# Designing a minibinder for a SnoaL-like domain-containing protein from Micrococcales

Target sequence: MTAALKQLIDRNLEAVSAKDLDKAVAAFAVDGALIDPHYPIDRMQGHEQIAEGFRWVFAGMQQLGFTVERYFFADDGLTVSVEVLSNHVLKNGRPLEFRQVFVVETCDGLITRWQAYEPYGPHGVGGFFLGLGKRATGCVTAPPPEPVRAILQRHGAGVAHHSTVMGAE

Starting binder: SREEARRELSRLARLISEAVDRGDYRLAKRLLRRYVRIVRRYFGEDAERFEELQRQLDRFPLGNSIGIQIVIGMFLDAHDKFMR

Folding the sequences together gives this model.
């Protein structure tokens, strides 16, 4: 049960990394939902909307990468939370790296709900107020918010682990 | 002129990239709207793809840095191909 659920998660992430639309969509129940605020429509219900979302994100990336750090299986045997590092390359070649959590619900071996949760950071109201505070205090040594590319360069992570490399335009 | 427009589009694309690098997504949205206006005025046959990218960018709230970066990546790629 746990092994099958883990395998379902791993195969779906592999399909997404390979930009394999048919496999990525087929993992979902026909009435399943993909809920992810990083898409222009953040709740995609049913195969058609999920496929449209995957087409969008595949077109926006040269590479998609996922490194699973931990799985947390619910007692129902049907729900799993996944801590993941997303390490993608954008369409223009810029790296995009961020951590997130997926909460995935299944029925009959198919995904009924895949919910992504965005990491905390200086993105919301709190980040806005921190930026105002720095400017108001005259702190000129505080670095601006950095894109993922700059962070990867600082850590010497220019050799990224990529699931798939797509050279097509 | 179209030549002046192309120089301004290149300047705007650079400013958009810099704004996103420092997290100034409000400025990035405003500059992309200006970019699209120039394309529409001088290169009308090329405007549709940039108008779609503008609409996509405008759908993301300012706090959604990941969604914004994805769309700006698409925009900068489209801009580079447009300037060839």
């Amino acid at each position: 049960m746990t092994a099958a659920l883990k395998q379902l998660i791993d195969r779906n992430l592999e399909a997404v990394s390979a930009k394999d639309l048919d496999k990525a969509v087929a993992a979902f129940a026909v009435d399943g939902a993909l809920i992810d605020p990083h898409y222009p429509i953040d709740r995609m219900q049913g195969h058609e909307q999920i496929a449209e979302g995957f087409r969008w994100v595949f077109a926006g990336m040269q590479q998609l990468g996922f490194t699973v750090e931990r799985y947390f299986f619910a007692d129902d045997g049907l729900t799993v939370s996944v801590e993941v590092l997303s390490n993608h390359v954008l369409k223009n070649g810029r790296p995009l790296e961020f951590r997130q959590v997926f909460v995935v619900e299944t029925c009959d071996g198919l995904i009924t709900r895949w919910q992504a949760y965005e990491p905390y950071g200086p993105h919301g109201v709190g980040g806005f107020f921190l930026g105002l505070g720095k400017r108001a205090t005259g702190c000129v040594t505080a670095p601006p918010p950095e894109p993922v590319r700059a962070i990867l360069q600082r850590h010497g992570a220019g050799v990224a682990h990529h699931s798939t490399v797509m050279g097509a335009e | 002129s179209r030549e002046e427009a192309r120089r301004e589009l290149s300047r705007l694309a650079r400013l958009i990239s810099e704004a996103v690098d420092r997290g100034d997504y409000r400025l990035a949205k405003r500059l992309l709207r200006r970019y699209v206006r120039i394309v529409r005025r001088y290169f009308g046959e090329d405007a549709e793809r940039f108008e779609e990218l503008q609409r996509q960018l405008d759908r993301f709230p300012l706090g959604n840095s990941i969604g914004i970066q994805i769309v700006i990546g698409m925009f900068l790629d489209a801009h580079d191909k447009f300037m060839r």

All structures and binding effects here, however plausible, are computed predictions rather than measurements.

## Trial 1: I66V/I70L

Q: How do two conservative mutations in the binder's helix 4 fare?

A: I66V/I70L is predicted to be highly damaging. V66 keeps the contacts with target H38, L96 and F98. L70 still meets target W56, M61 and L90, but trades L96 for V57 and G60. This hydrophobic surface may be sensitive to side-chain shape, though neither mutation is tested alone.

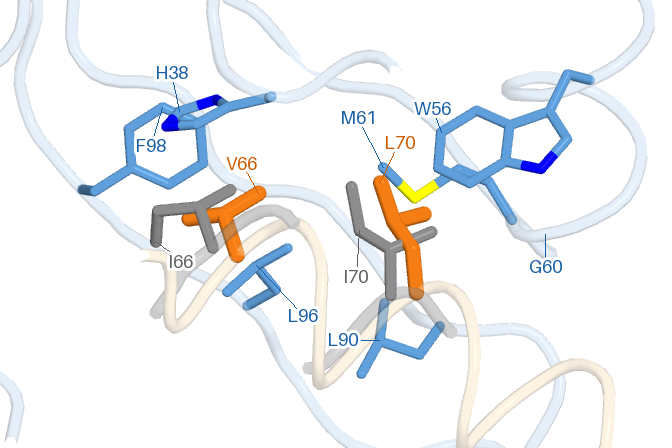
I66V/I70L near target H38, W56 and L96, with old side chains gray, new ones orange and target residues blue. Only one of the repeated predictions is pictured each time, with dashes for its possible hydrogen bonds; the text goes by what most predictions agree on, which may be fewer bonds.

## Trial 2: R22A/R59V/S65M

Q: What if two arginines and a serine become nonpolar?

A: R22A/R59V/S65M is predicted to be advantageous and becomes the running best. In helix 4, M65 exchanges serine's hydrogen bond to target H123 for packing against P119 and G121. V59, in helix 3, rests on target P40, which arginine only grazed. Position 22 has no lasting target contact. Added nonpolar packing may explain the gain, but no single mutation can be credited.

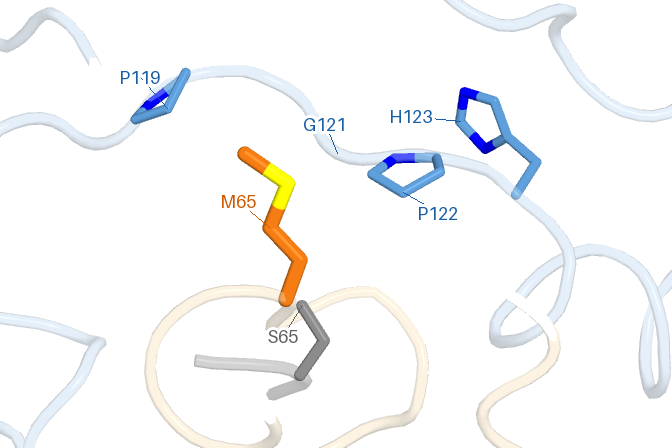
S65M beside target P119, G121 and H123.

## Trial 3: D77A

Q: Does helix 4 need this aspartate?

A: D77A is predicted to be tolerated, and the running best stands. Alanine touches target K91 and N92 just as aspartate does, suggesting that the charge contributes little.

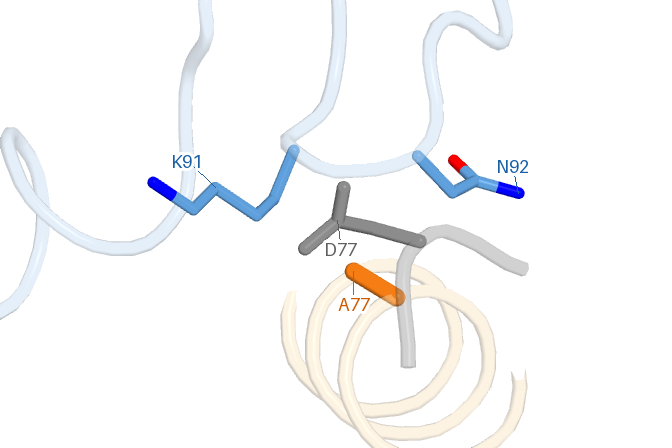
D77A beside target K91 and N92.

## Trial 4: F60L/I70D/M74Y

Q: What follows from changing three residues around target W56?

A: The prediction for F60L/I70D/M74Y is severely damaging, and the binder cannot be placed reliably. Previously, the binder's loop residue F60 and helix 4 residues I70 and M74 all touched that tryptophan. Burying aspartate in a hydrophobic patch is a plausible cause, but the other mutations may contribute.

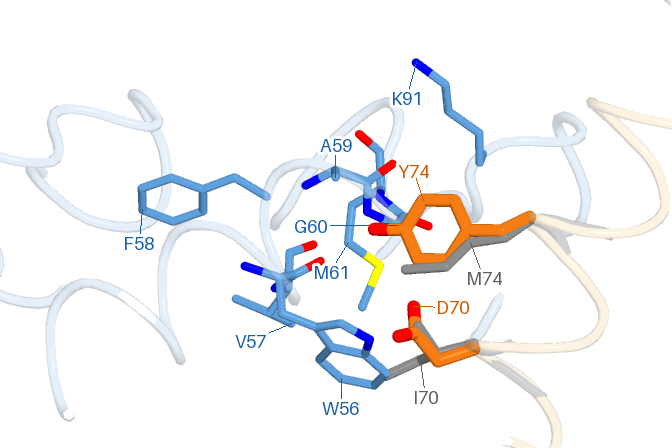
I70D and M74Y near target W56, G60 and M61, with the variant laid onto the earlier pose.

## Trial 5: G63L

Q: Can the binder's loop take leucine in place of glycine?

A: G63L is predicted to be damaging. A faint contact with target G121 gives way to an equally faint one with V125, and binder M65 loses target P119. The loop may depend on glycine's small size or backbone freedom.

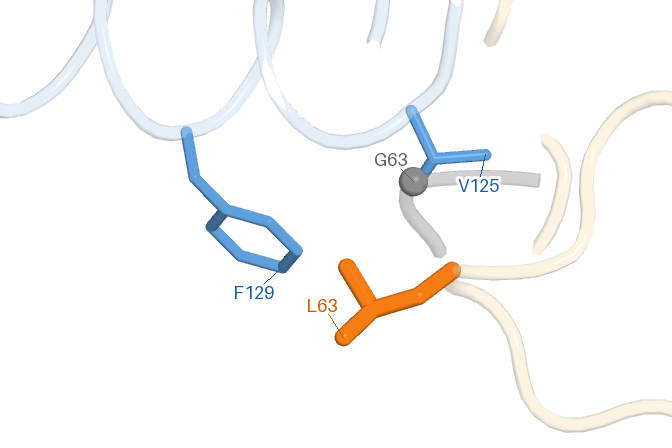
G63L near target V125 and F129.

## Trial 6: P61D

Q: What does replacing the loop's proline with aspartate do?

A: P61D is predicted to be advantageous and is carried forward. Proline has no persistent target contact, whereas aspartate lies against target Y120 and hydrogen-bonds to it. Binder N64 also reaches Y120. A carboxylate is a good partner for a tyrosine hydroxyl, which may explain the gain.

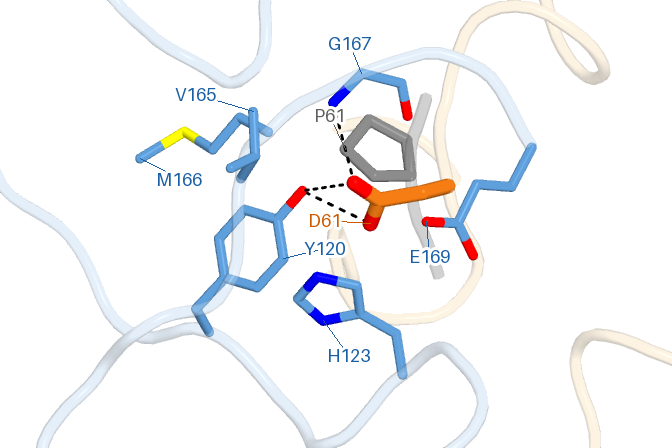
P61D near target Y120 and H123.

## Trial 7: V59Y

Q: How does an aromatic ring fare at the end of helix 3?

A: V59Y comes out as damaging in the prediction. Tyrosine sits against target P40 as valine does, while binder L62 and I66 gain target H123 and L96, respectively. These contacts do not explain the decline.

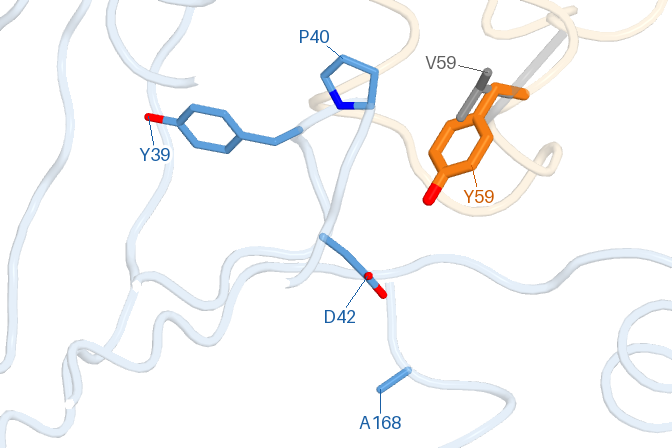
V59Y near target Y39 and P40.

## Trial 8: D21E/I66P

Q: What about a longer acid in helix 1 and a proline in helix 4?

A: D21E/I66P is predicted to be strongly damaging. The salt bridge from binder position 21 to target R94 fades to a glancing contact, and P66 keeps target H38 and F98 but loses E118. The binder shifts, breaking the hydrogen bond from its D61 to target Y120. Proline may distort the helix, although the lost salt bridge could matter too.

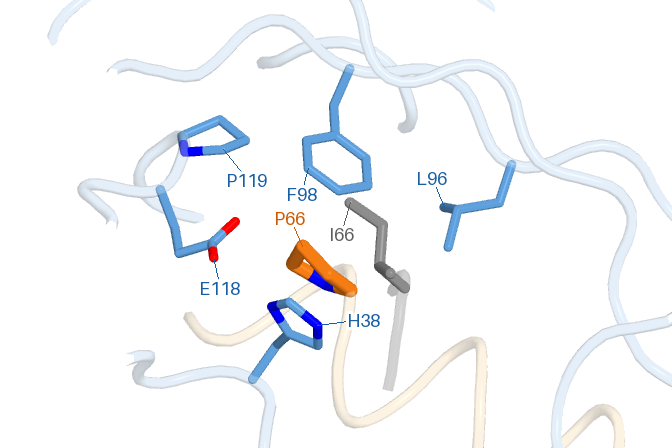
I66P near target H38, F98 and E118.

## Trial 9: D61S/I70V

Q: How does the binder respond to smaller residues in the loop and helix 4?

A: A damaging effect is predicted for D61S/I70V. Serine loses both the hydrogen bond and the packing with target Y120. Valine keeps target W56 and gains G60, but lets go of H38, M61 and L90. Either loss could be responsible.

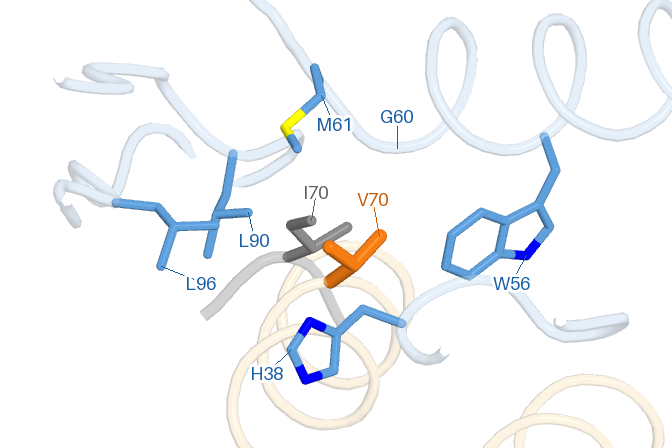
I70V near target W56, G60, M61 and L90.

## Trial 10: G63S/I70M/D77S

Q: What happens with two new serines and a methionine?

A: G63S/I70M/D77S is predicted to be very damaging. S63 touches target Y120 but lacks glycine's backbone hydrogen bond to G121, and binder D61 loses its bond to Y120. M70 gains target V57 while giving up H38 and L90, and S77 keeps K91 but not N92. Disturbing the loop and the hydrophobic patch together may account for the large drop.

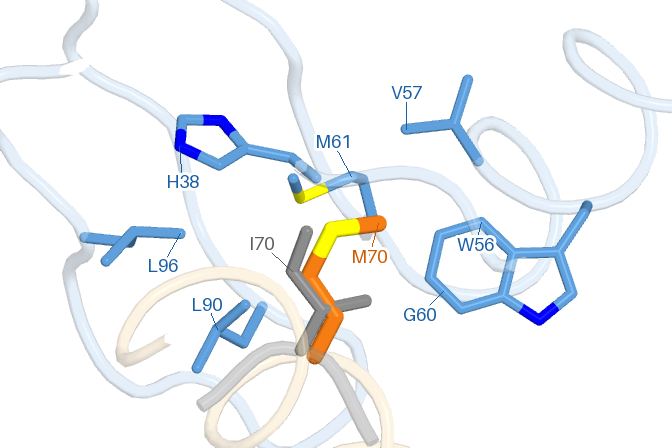
I70M near target H38, W56, V57 and L90.

## Trial 11: K29P/F60Y

Q: How does a proline in helix 2 combine with a tyrosine in the loop?

A: K29P/F60Y is predicted to be damaging. Y60 adds a hydrogen bond to the backbone of target H38 and stays against H38 and Y39, but loses P40 and W56. Position 29 has no regular target contact, though proline there could destabilize the binder's helix.

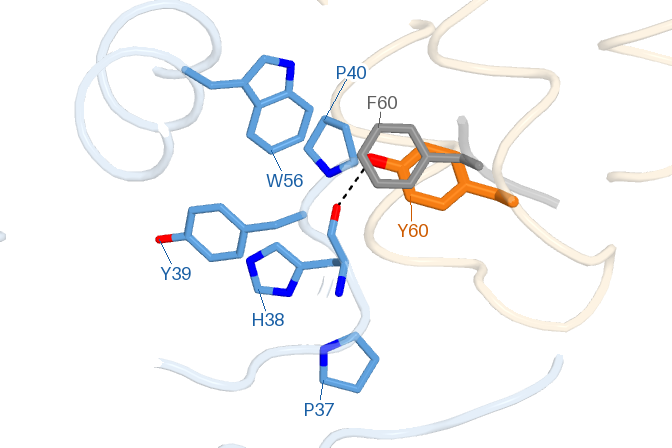
F60Y near target H38, Y39, P40 and W56.

## Trial 12: L62D/G63S/M74A

Q: What comes of a more polar loop and a shorter side chain in helix 4?

A: For L62D/G63S/M74A, the predicted effect is damaging. D62, like leucine, only brushes target P122 and H123, and S63 preserves the backbone bond to G121. A74 gives up methionine's contacts with target W56 and G60. The pose moves, and binder D61 loses its bond to target Y120. The losses at W56 and Y120 plausibly contribute.

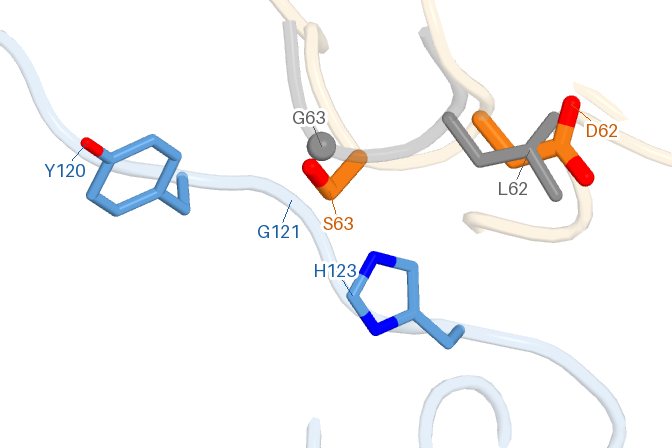
G63S and L62D near target Y120, G121 and H123, with the old binder laid onto the new pose.

## Trial 13: Y35H/F60Y

Q: How does the loop tyrosine combine with a histidine in helix 2?

A: Y35H/F60Y is predicted to be advantageous and takes over as the running best. Y60 again hydrogen-bonds to the backbone of target H38, now its only packing partner. Binder I66 gains target L96, binder V71 gains target W56, and binder Q56 moves from target W56 to P40. Position 35 stays off the interface. The contrast with trial 11 suggests that the accompanying mutation matters, but F60Y is never tested alone.

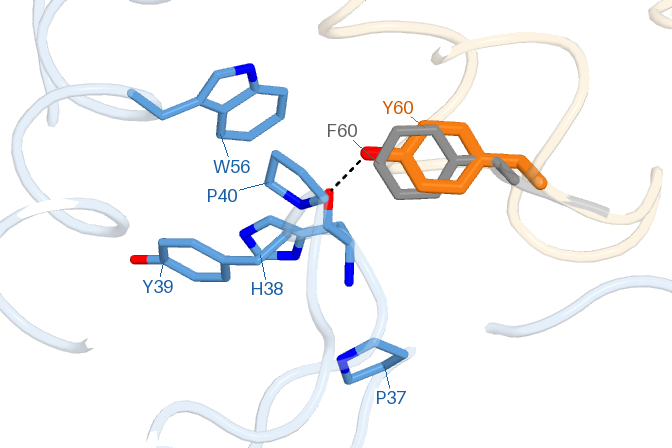
F60Y near target P37, H38 and W56.

## Trial 14: V20E

Q: What does another acid in helix 1 do?

A: V20E is predicted to be damaging. Glutamate keeps valine's contact with target R94 and adds a salt bridge, while binder V71 loses target W56. Binder D21 already pairs with R94, so a second charge may add little while costing nonpolar packing.

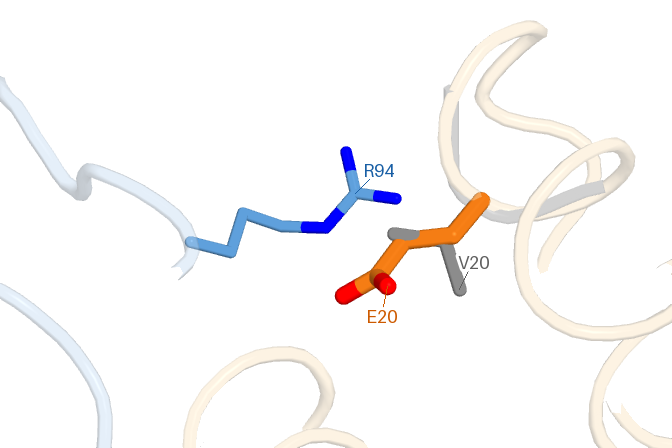
V20E beside target R94, with the old binder laid onto the new pose.

## Trial 15: A22V

Q: Does a branched side chain at binder position 22 matter?

A: A22V is predicted to be tolerated, with no clear change, so alanine stays. Neither residue at this helix 1 position keeps in contact with the target.

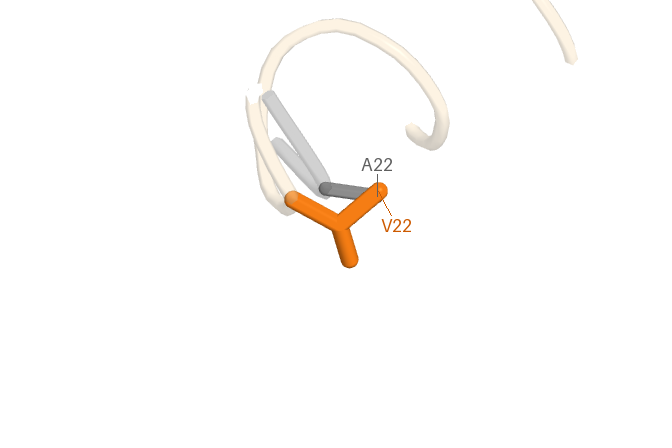
A22V, with no target residue close enough to draw.

## Trial 16: I70A

Q: Can alanine stand in for isoleucine at binder position 70?

A: I70A is predicted to be severely damaging. Isoleucine nestles among target H38, W56, M61, L90 and L96, whereas alanine only skims W56, L90 and L96. Binder L76 also loses target N92. This single mutation points to I70 as a hydrophobic anchor.

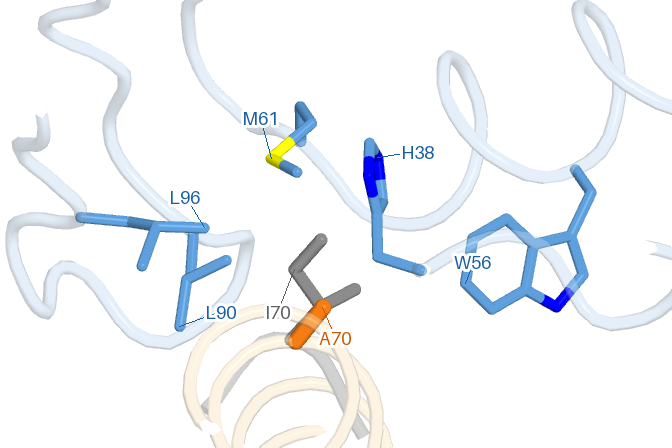
I70A near target H38, W56, M61, L90 and L96.

## The overall best design

The design from trial 13 carries R22A/Y35H/R59V/F60Y/P61D/S65M. It is predicted to be far better than the start, with a confidently modelled interface.

Final binder: SREEARRELSRLARLISEAVDAGDYRLAKRLLRRHVRIVRRYFGEDAERFEELQRQLDVYDLGNMIGIQIVIGMFLDAHDKFMR

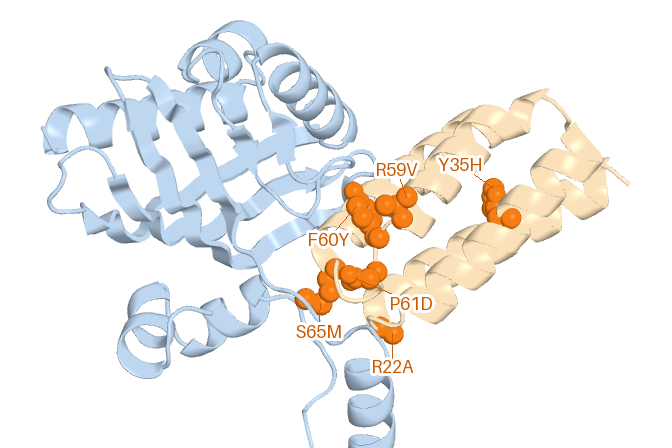
The final complex, with the target pale blue, the binder pale orange and the mutated side chains as orange spheres.

## What this target wants from a binder

The predictions favor a hydrophobic helix 4 against target H38, W56, M61, L90, L96 and F98. Isoleucine at binder position 70 is central, since every variant replacing it fares worse. I66 and M74 flank it, though their individual roles are less certain.

At the target's P119–H123 loop, the predictions favor binder D61 for hydrogen bonding to Y120, G63 for a close backbone approach to G121, and nonpolar M65 for packing. In the best design, binder Y60 also bonds to the backbone of target H38, while binder V20 and D21 offer target R94 a nonpolar contact and a salt bridge.

Binder positions 22 and 77 appear more forgiving. The predictions argue against shrinking or charging position 70, bulky residues at 59 or 63, a second acid at 20, and probably new prolines in helices. An added hydrogen bond or salt bridge does not by itself ensure better predicted binding.